# Tuning a nanobody against a DUF960 protein, one swap at a time

The target, a DUF960 domain-containing protein from Sporomusaceae: MFTSKWYATRGIATEVGLDIQLTLWSMIDKRKKIGIEVDYLQVFELSINSKDGISVQKVIHRQECPPAIATYFLPIIETPIEMTIWAMDSEEYCMMLLPEEY

The starting binder, a 122-residue nanobody: EVQLVESGGGLVQAGGSLRLFCAASGFTFSDYNMAWLRQAPGKRREWVAMITSDGRTLYADSVKDRFTISRDNAKNTVSLQMNSLKPEDTAIYFCAAGSSNSFSLSEKTAHWGQGTQVTVSS

A model of the two together, with the target as the first chain:
């Protein structure tokens, strides 16, 4: 799972910074490294955590089968955003996309 | 001082090929993720291709199977081979560099070149 070439839709390429995209990819790799079987669909729920005037990118990384959830706070992300992003493995390639582009 | 200098742009007919180059200096090139972005008139800037410091590649779906990004750490260069060019590929192409340690390729923290024009005529 997630061993083929990575691609992104036009929506991702225009709306999501490369720092975010690389970080989401690394979360999938981390899940593999800790021994959790990765599902063909990885879901990232991006939100902005604001505290004391400081905005930090929050990402909830989840999958359905097997159920897994991880929460990240990412101060290295310069411009935090709010959206849902999917990554899907289609055997021949992997695609990062917005849910509405499915 | 960090510098990125793009070259290889020009006018080409649809179906043709171009190879873009980006020469980098002023940083430890092998520690950086490198990317090509493009901006057509009246459009938002979009990324096209990325190559990580460890050589992993990512592509926009719009250039799938047509463009190839590569890097030469000995020469501090990144290149973009563009095949089967379409009029829709007409844009200014920018090289960008961001540190792999921070996964930073944001517009504010990344280093950018001046851009090179690619024009694909029909």
């Amino acid at each position: 799972m997630f061993t083929s070439k990575w691609y992104a839709t036009r929506g991702i390429a225009t709306e999501v910074g490369l720092d975010i995209q690389l970080t989401l990819w690394s979360m999938i790799d981390k899940r593999k490294k800790i021994g959790i079987e990765v599902d063909y669909l990885q879901v990232f729920e991006l939100s902005i955590n604001s505290k004391d005037g400081i905005s930090v990118q929050k990402v909830i990384h989840r999958q359905e089968c097997p159920p897994a959830i991880a929460t990240y706070f990412l101060p290295i992300i310069e411009t935090p955003i709010e959206m849902t992003i999917w990554a899907m493995d289609s055997e021949e390639y992997c695609m990062m996309l917005l849910p509405e582009e499915y | 001082e960090v510098q990125l200098v793009e070259s290889g742009g020009g006018l080409v007919q649809a179906g043709g090929s171009l190879r873009l180059f980006c020469a980098a200096s002023g940083f430890t090139f092998s520690d950086y993720n490198m990317a090509w972005l493009r901006q057509a008139p009246g459009k938002r800037r979009e990324w096209v291709a990325m190559i990580t410091s460890d050589g992993r590649t990512l592509y926009a779906d719009s250039v799938k199977d047509r463009f190839t990004i590569s890097r030469d750490n000995a020469k501090n260069t990144v290149s973009l081979q563009m095949n089967s060019l379409k009029p829709e590929d007409t844009a200014i192409y920018f090289c960008a560099a961001g540190s792999s340690n921070s996964f930073s390729l944001s517009e504010k923290t990344a280093h950018w070149g001046q851009g090179t024009q690619v024009t694909v005529s029909s």

Residues are numbered sequentially along each chain, not by an antibody scheme. All structures and binding outcomes here are computer predictions, and none has been measured in an assay.

The site combines a target strand (W6, Y7, A8) with a helical surface where hydrophobic L18 and L22 lie among polar residues. The binder's CDR2 loop runs along the strand, and its framework residue W47 rests against both strand and helical residues. Its CDR3 loop reaches target L18, L22 and the loop residue E78.

Each candidate makes one swap in the parent sequence, meaning the best design so far.

## 1. L58Y

Relative to the starting sequence, L58Y in CDR2 is predicted to favor complex formation. The leucine touches only target W6. Tyrosine also reaches target Y7, A8, L18, Q21, L22 and W25, hydrogen bonding to Q21 and W25. Its ring and hydroxyl appear to bridge strand and helix, outweighing the loss of framework salt bridges to target R10 and E15. This candidate becomes the parent sequence.

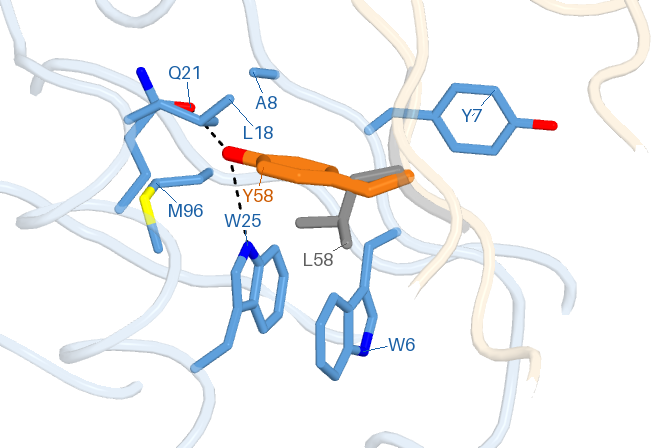
L58Y among target W6, L18, Q21 and W25, with the old side chain gray, the new one orange and target residues blue. Dashes in these pictures mark polar contacts in a single prediction; the description keeps to bonds found in a majority of the models.

## 2. T57K

T57K in CDR2 sends predicted binding far below the parent's. The threonine only grazes target K5 and W6, and the lysine variant has no reliable modelled placement. Repulsion from target K5 is a plausible cause, though there are no new contacts to check it against. T57 stays.

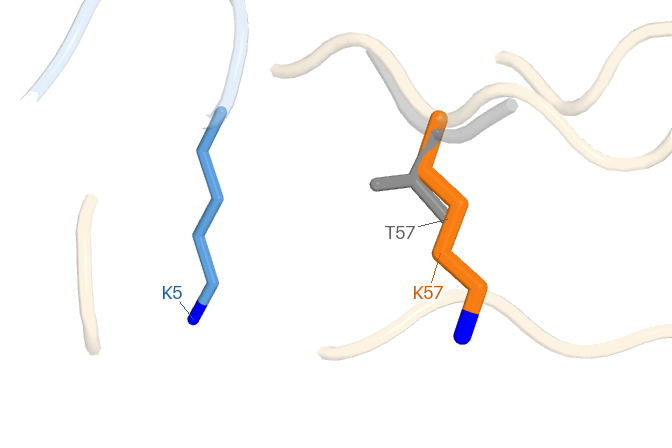
T57K beside target K5.

## 3. S104Y

The S104Y variant is modelled to bind far less tightly than the parent. This CDR3 serine makes only glancing contact with target D19, yet with tyrosine the binder cannot be positioned with confidence. The ring may crowd the interface or reshape the loop. The swap is dropped.

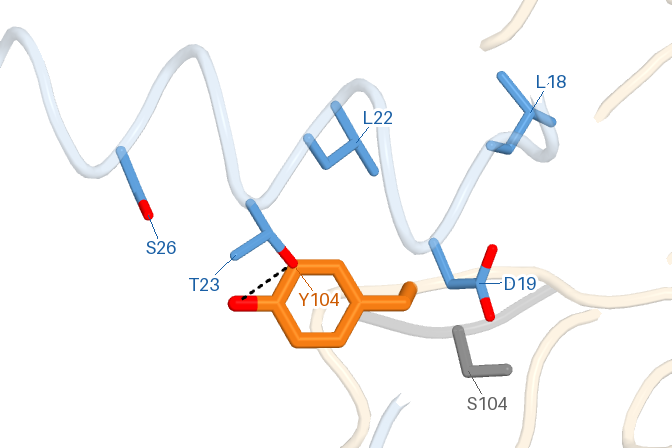
S104Y near target L18, D19, L22 and T23.

## 4. Y59N

Put Y59N into CDR2, and predicted affinity falls. The backbone hydrogen bonds to target W6 and A8 survive, and asparagine still touches target Y7 while adding K5. Nearby, binder D65 gains a hydrogen bond to target Y7, but binder K64 loses contact with target Y7 and Y93. The aromatic ring may help organize this patch, and Y59 is kept.

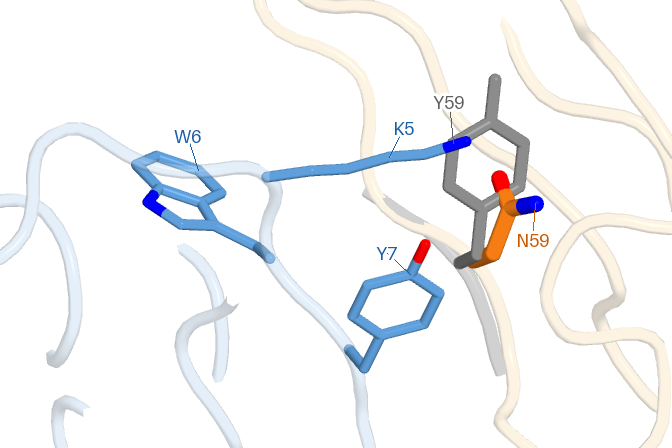
Y59N alongside target K5, W6 and Y7.

## 5. F103N

For F103N in CDR3, the computed result is tighter binding. Asparagine keeps phenylalanine's contact with target L22 and adds a hydrogen bond to target T23, while binder S106 and K108 settle against target E78. A smaller, polar side chain may suit this partly polar surface and let the loop sit closer. F103N joins L58Y in the parent sequence.

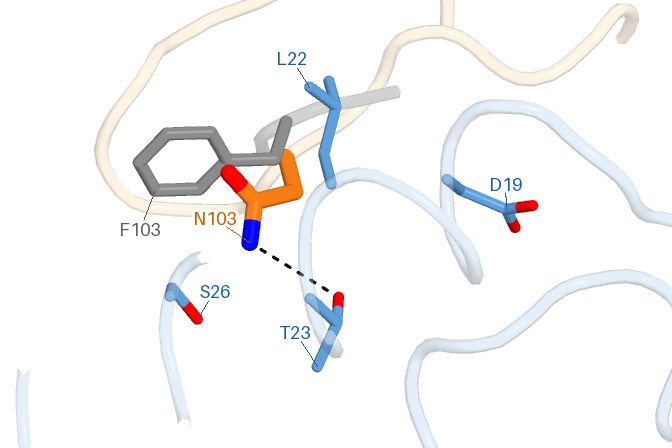
F103N near target D19, L22, T23 and S26.

## 6. Y58P

Swap in Y58P and the nanobody ends up a weaker predicted binder. Proline touches only target W6, giving up tyrosine's broad packing and its hydrogen bonds to target Q21 and W25. Framework contacts with target T14 and E15 return, along with a possible repulsion between binder R38 and target R10. The lost reach to the helix probably explains the decline, and Y58 stays.

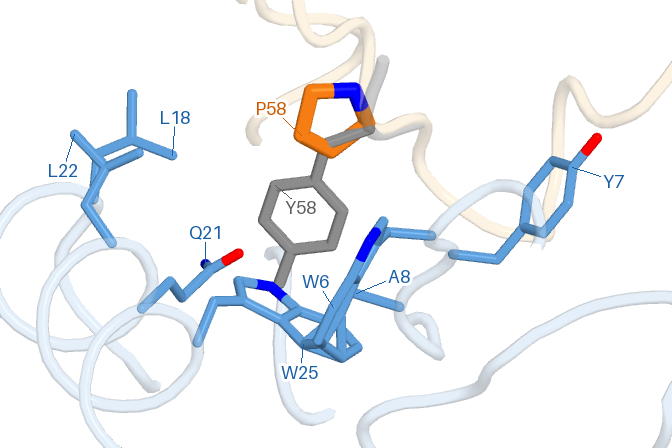
Y58P among target W6, L18, Q21 and W25.

## 7. S106D

Compared with the parent, S106D in CDR3 is predicted to disfavor complex formation. Serine hydrogen bonds to target E78, whereas aspartate sets a negative charge beside that already negative residue. The hydrogen bond from binder N103 to target T23 also goes, as does binder K108's contact with E78. Trading a hydrogen bond for repulsion is the likely cost, and the swap is set aside.

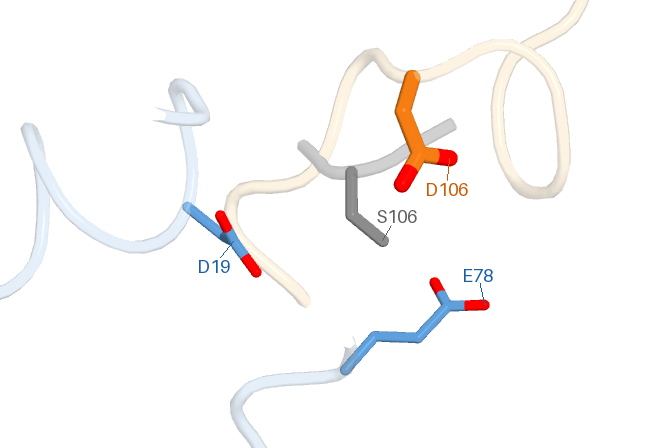
S106D near target D19 and E78.

## 8. E107H

With E107H in CDR3, modelled binding is down. Both side chains merely brush target E78, so direct contacts explain little. Elsewhere, binder N103 lets go of target L22 and T23, while the framework picks up target T14 and E15. This suggests a shift in how the binder sits. The parent keeps E107.

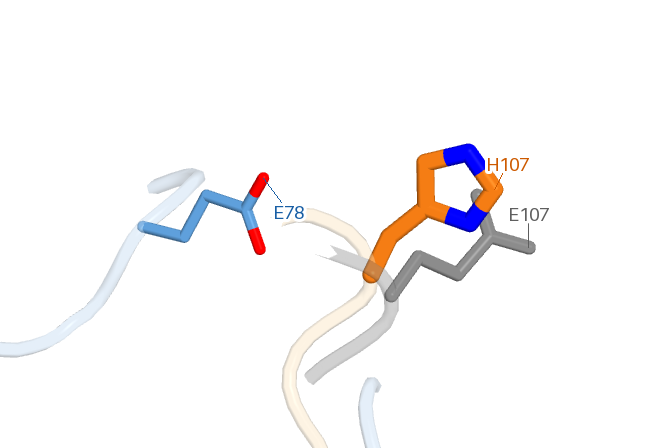
E107H beside target E78.

## 9. S106Y

The S106Y variant is expected to bind far less tightly than the parent. Serine fits against target E78 and hydrogen bonds to it, but tyrosine yields no trustworthy model of the complex. Although tyrosine also has a hydroxyl, it sits at the end of a ring that may be too large here. S106 remains.

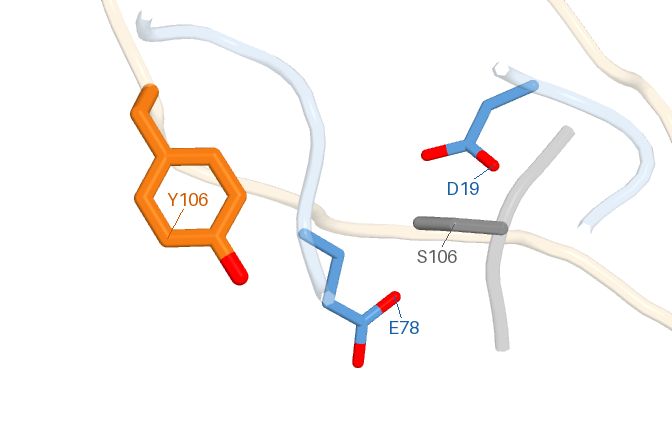
S106Y laid onto the parent's pose, with target D19 and E78.

## 10. L105V

When L105V goes into CDR3, predicted affinity drops. Both residues contact target L18, but binder S106 stops packing against target E78. Valine is shorter and branches closer to the backbone, so it may reach L18 only by tugging its neighbor out of place. The parent keeps leucine.

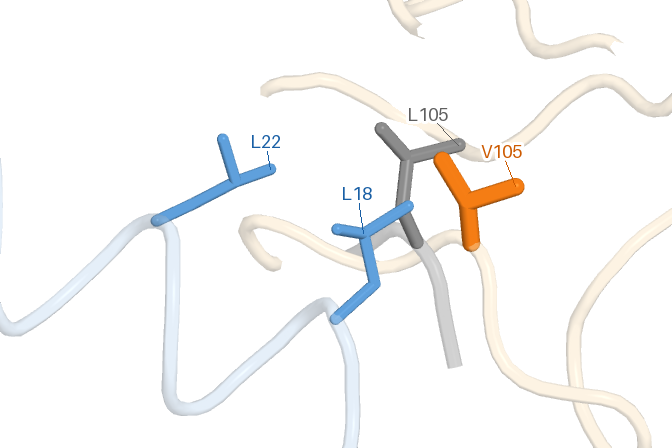
L105V with target L18 and L22.

## 11. S106R

The computed result for S106R is much weaker binding. Arginine could in principle replace serine's hydrogen bond to target E78 with a salt bridge, but no dependable bound arrangement emerges. Taken with the aspartate and tyrosine results, this suggests that the position needs a small, neutral side chain more than a complementary charge. The swap is discarded.

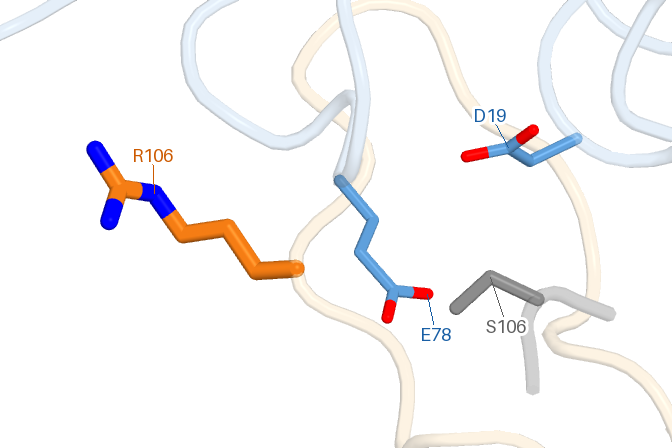
S106R laid onto the parent's pose, with target D19 and E78.

## 12. R56M

Swap R56M into CDR2 and the result is a far weaker predicted binder. Methionine preserves arginine's packing against target W6 but cannot make its salt bridge to target D29. CDR3 also loosens around target L22, T23 and E78, so the missing charge pair may be only part of the cost. R56 stays.

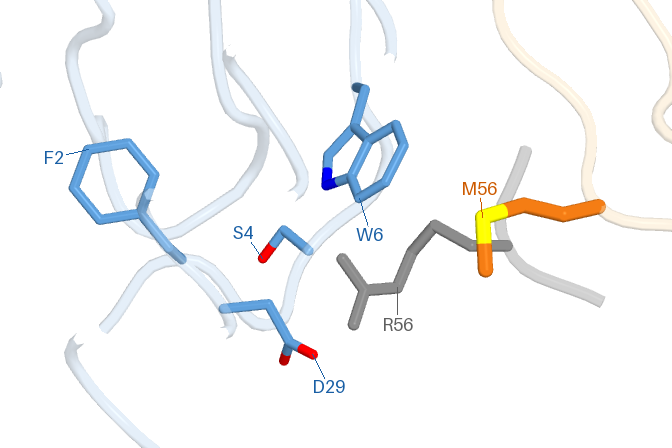
R56M near target F2, W6 and D29.

## 13. M50V

Relative to the parent, M50V in CDR2 is predicted to strongly favor complex formation. Methionine touches target L18 and L22, valine touches only L18, and binder Y58 loses its hydrogen bond to target W25. These contacts do not explain the gain. One possibility is that compact valine fits with less strain than long, flexible methionine. M50V joins L58Y and F103N in the parent sequence.

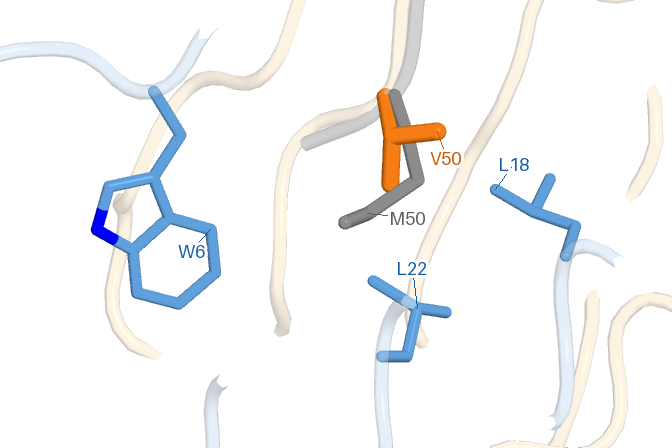
M50V with target W6, L18 and L22.

## 14. R56V

R56V takes predicted binding sharply down. Valine still touches target W6 and removes a positive charge near target K32, but it forfeits the salt bridge to target D29. This time no other contacts change, which strengthens the inference that the salt bridge is what both methionine and valine lack. Arginine is retained.

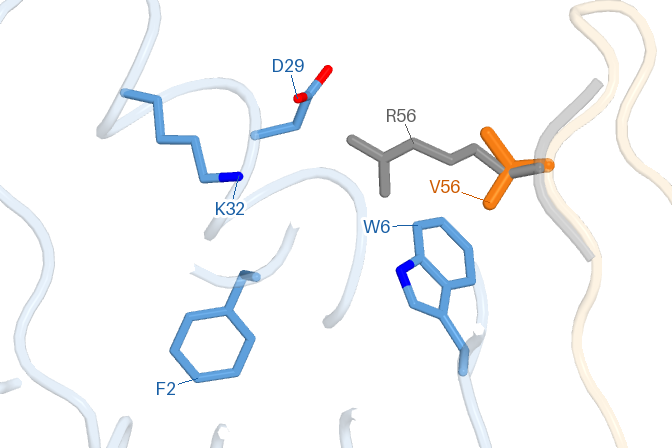
R56V near target F2, W6, D29 and K32.

## 15. N103S

The N103S variant is modelled to bind about as tightly as the parent. In this parent, N103 touches target L22 without the earlier hydrogen bond to T23. Serine makes no consistent target contact, although binder S106 now meets target D19 and binder R56 is no longer close to target K32. Asparagine's own contact therefore seems dispensable, but with no clear gain, N103 stays.

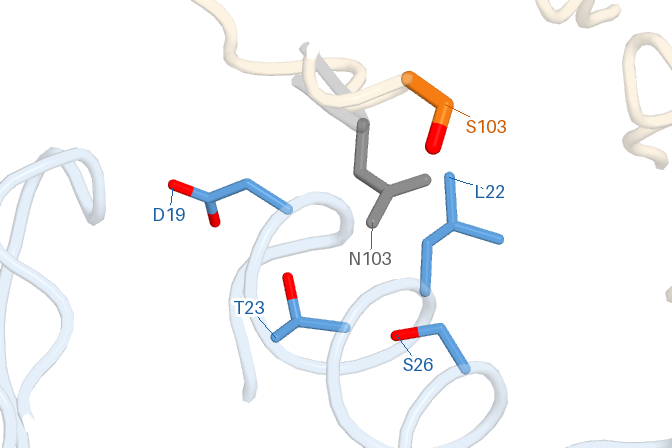
N103S near target D19, L22, T23 and S26.

## 16. Y58L

Put the original leucine back with Y58L, and predicted affinity falls steeply. Leucine keeps target W6, Y7 and W25 but loses A8, L18 and Q21, including the Q21 hydrogen bond. Binder T57 also loses the backbone hydrogen bond it makes to target W6 in this parent. Renewed contact between binder V50 and target L22 apparently cannot make up for tyrosine's reach, and Y58 is kept.

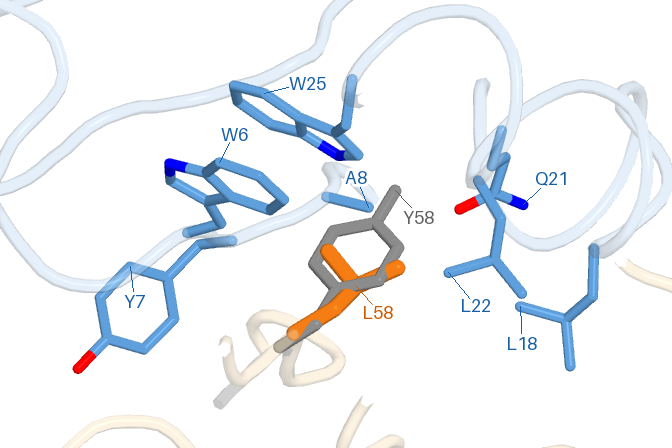
Y58L among target W6, A8, L18, Q21 and W25.

## 17. T57D

Computed binding for T57D is essentially unaltered. Aspartate keeps the backbone hydrogen bond to target W6 and adds contact with target K5. Binder V50 regains target L22, and binder Y58 again hydrogen bonds to target W25, with no clear net benefit. The contrast with T57K fits the idea that K5 tolerates a negative neighbor better than a positive one, although the parents differ. T57 is retained.

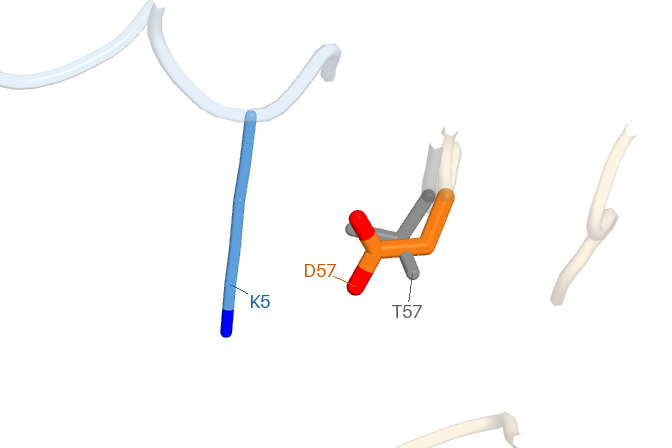
T57D beside target K5.

## What this target wants from a binder

The best design carries M50V, L58Y and F103N. It is predicted to bind far better than the start, with a confidently modelled interface.

Its sequence: EVQLVESGGGLVQAGGSLRLFCAASGFTFSDYNMAWLRQAPGKRREWVAVITSDGRTYYADSVKDRFTISRDNAKNTVSLQMNSLKPEDTAIYFCAAGSSNSNSLSEKTAHWGQGTQVTVSS

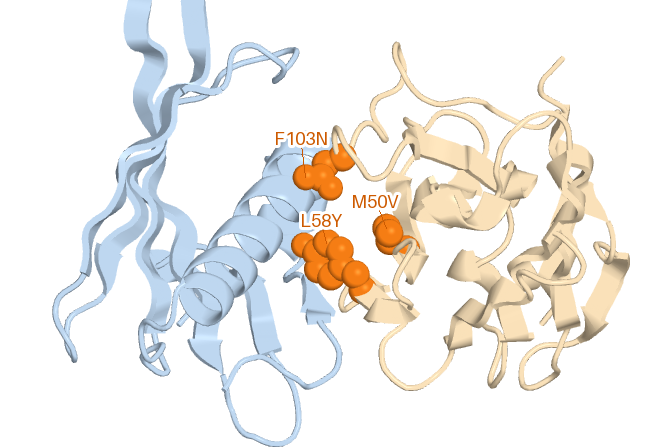
The final complex, with the target pale blue, the binder pale orange and the side chains changed by M50V, L58Y and F103N as orange spheres.

The predictions favor a binder that pairs its backbone with target W6 and A8 through positions 57, 59 and 61, with binder W47 packed alongside. On that base, they favor tyrosine at 58 to span strand and helix and hydrogen bond to target Q21, and arginine at 56 to pair with target D29. Compact valine is preferred to methionine at 50, and tyrosine to asparagine at 59.

In CDR3, they favor a small polar residue such as asparagine or serine at 103, leucine at 105 against target L18, and serine at 106 to hydrogen bond with target E78.

They argue against leucine or proline at binder position 58, uncharged hydrophobic residues at 56, and lysine at 57. In CDR3, the choices to avoid are tyrosine at 104, valine at 105, histidine at 107, and bulky or acidic side chains at 106.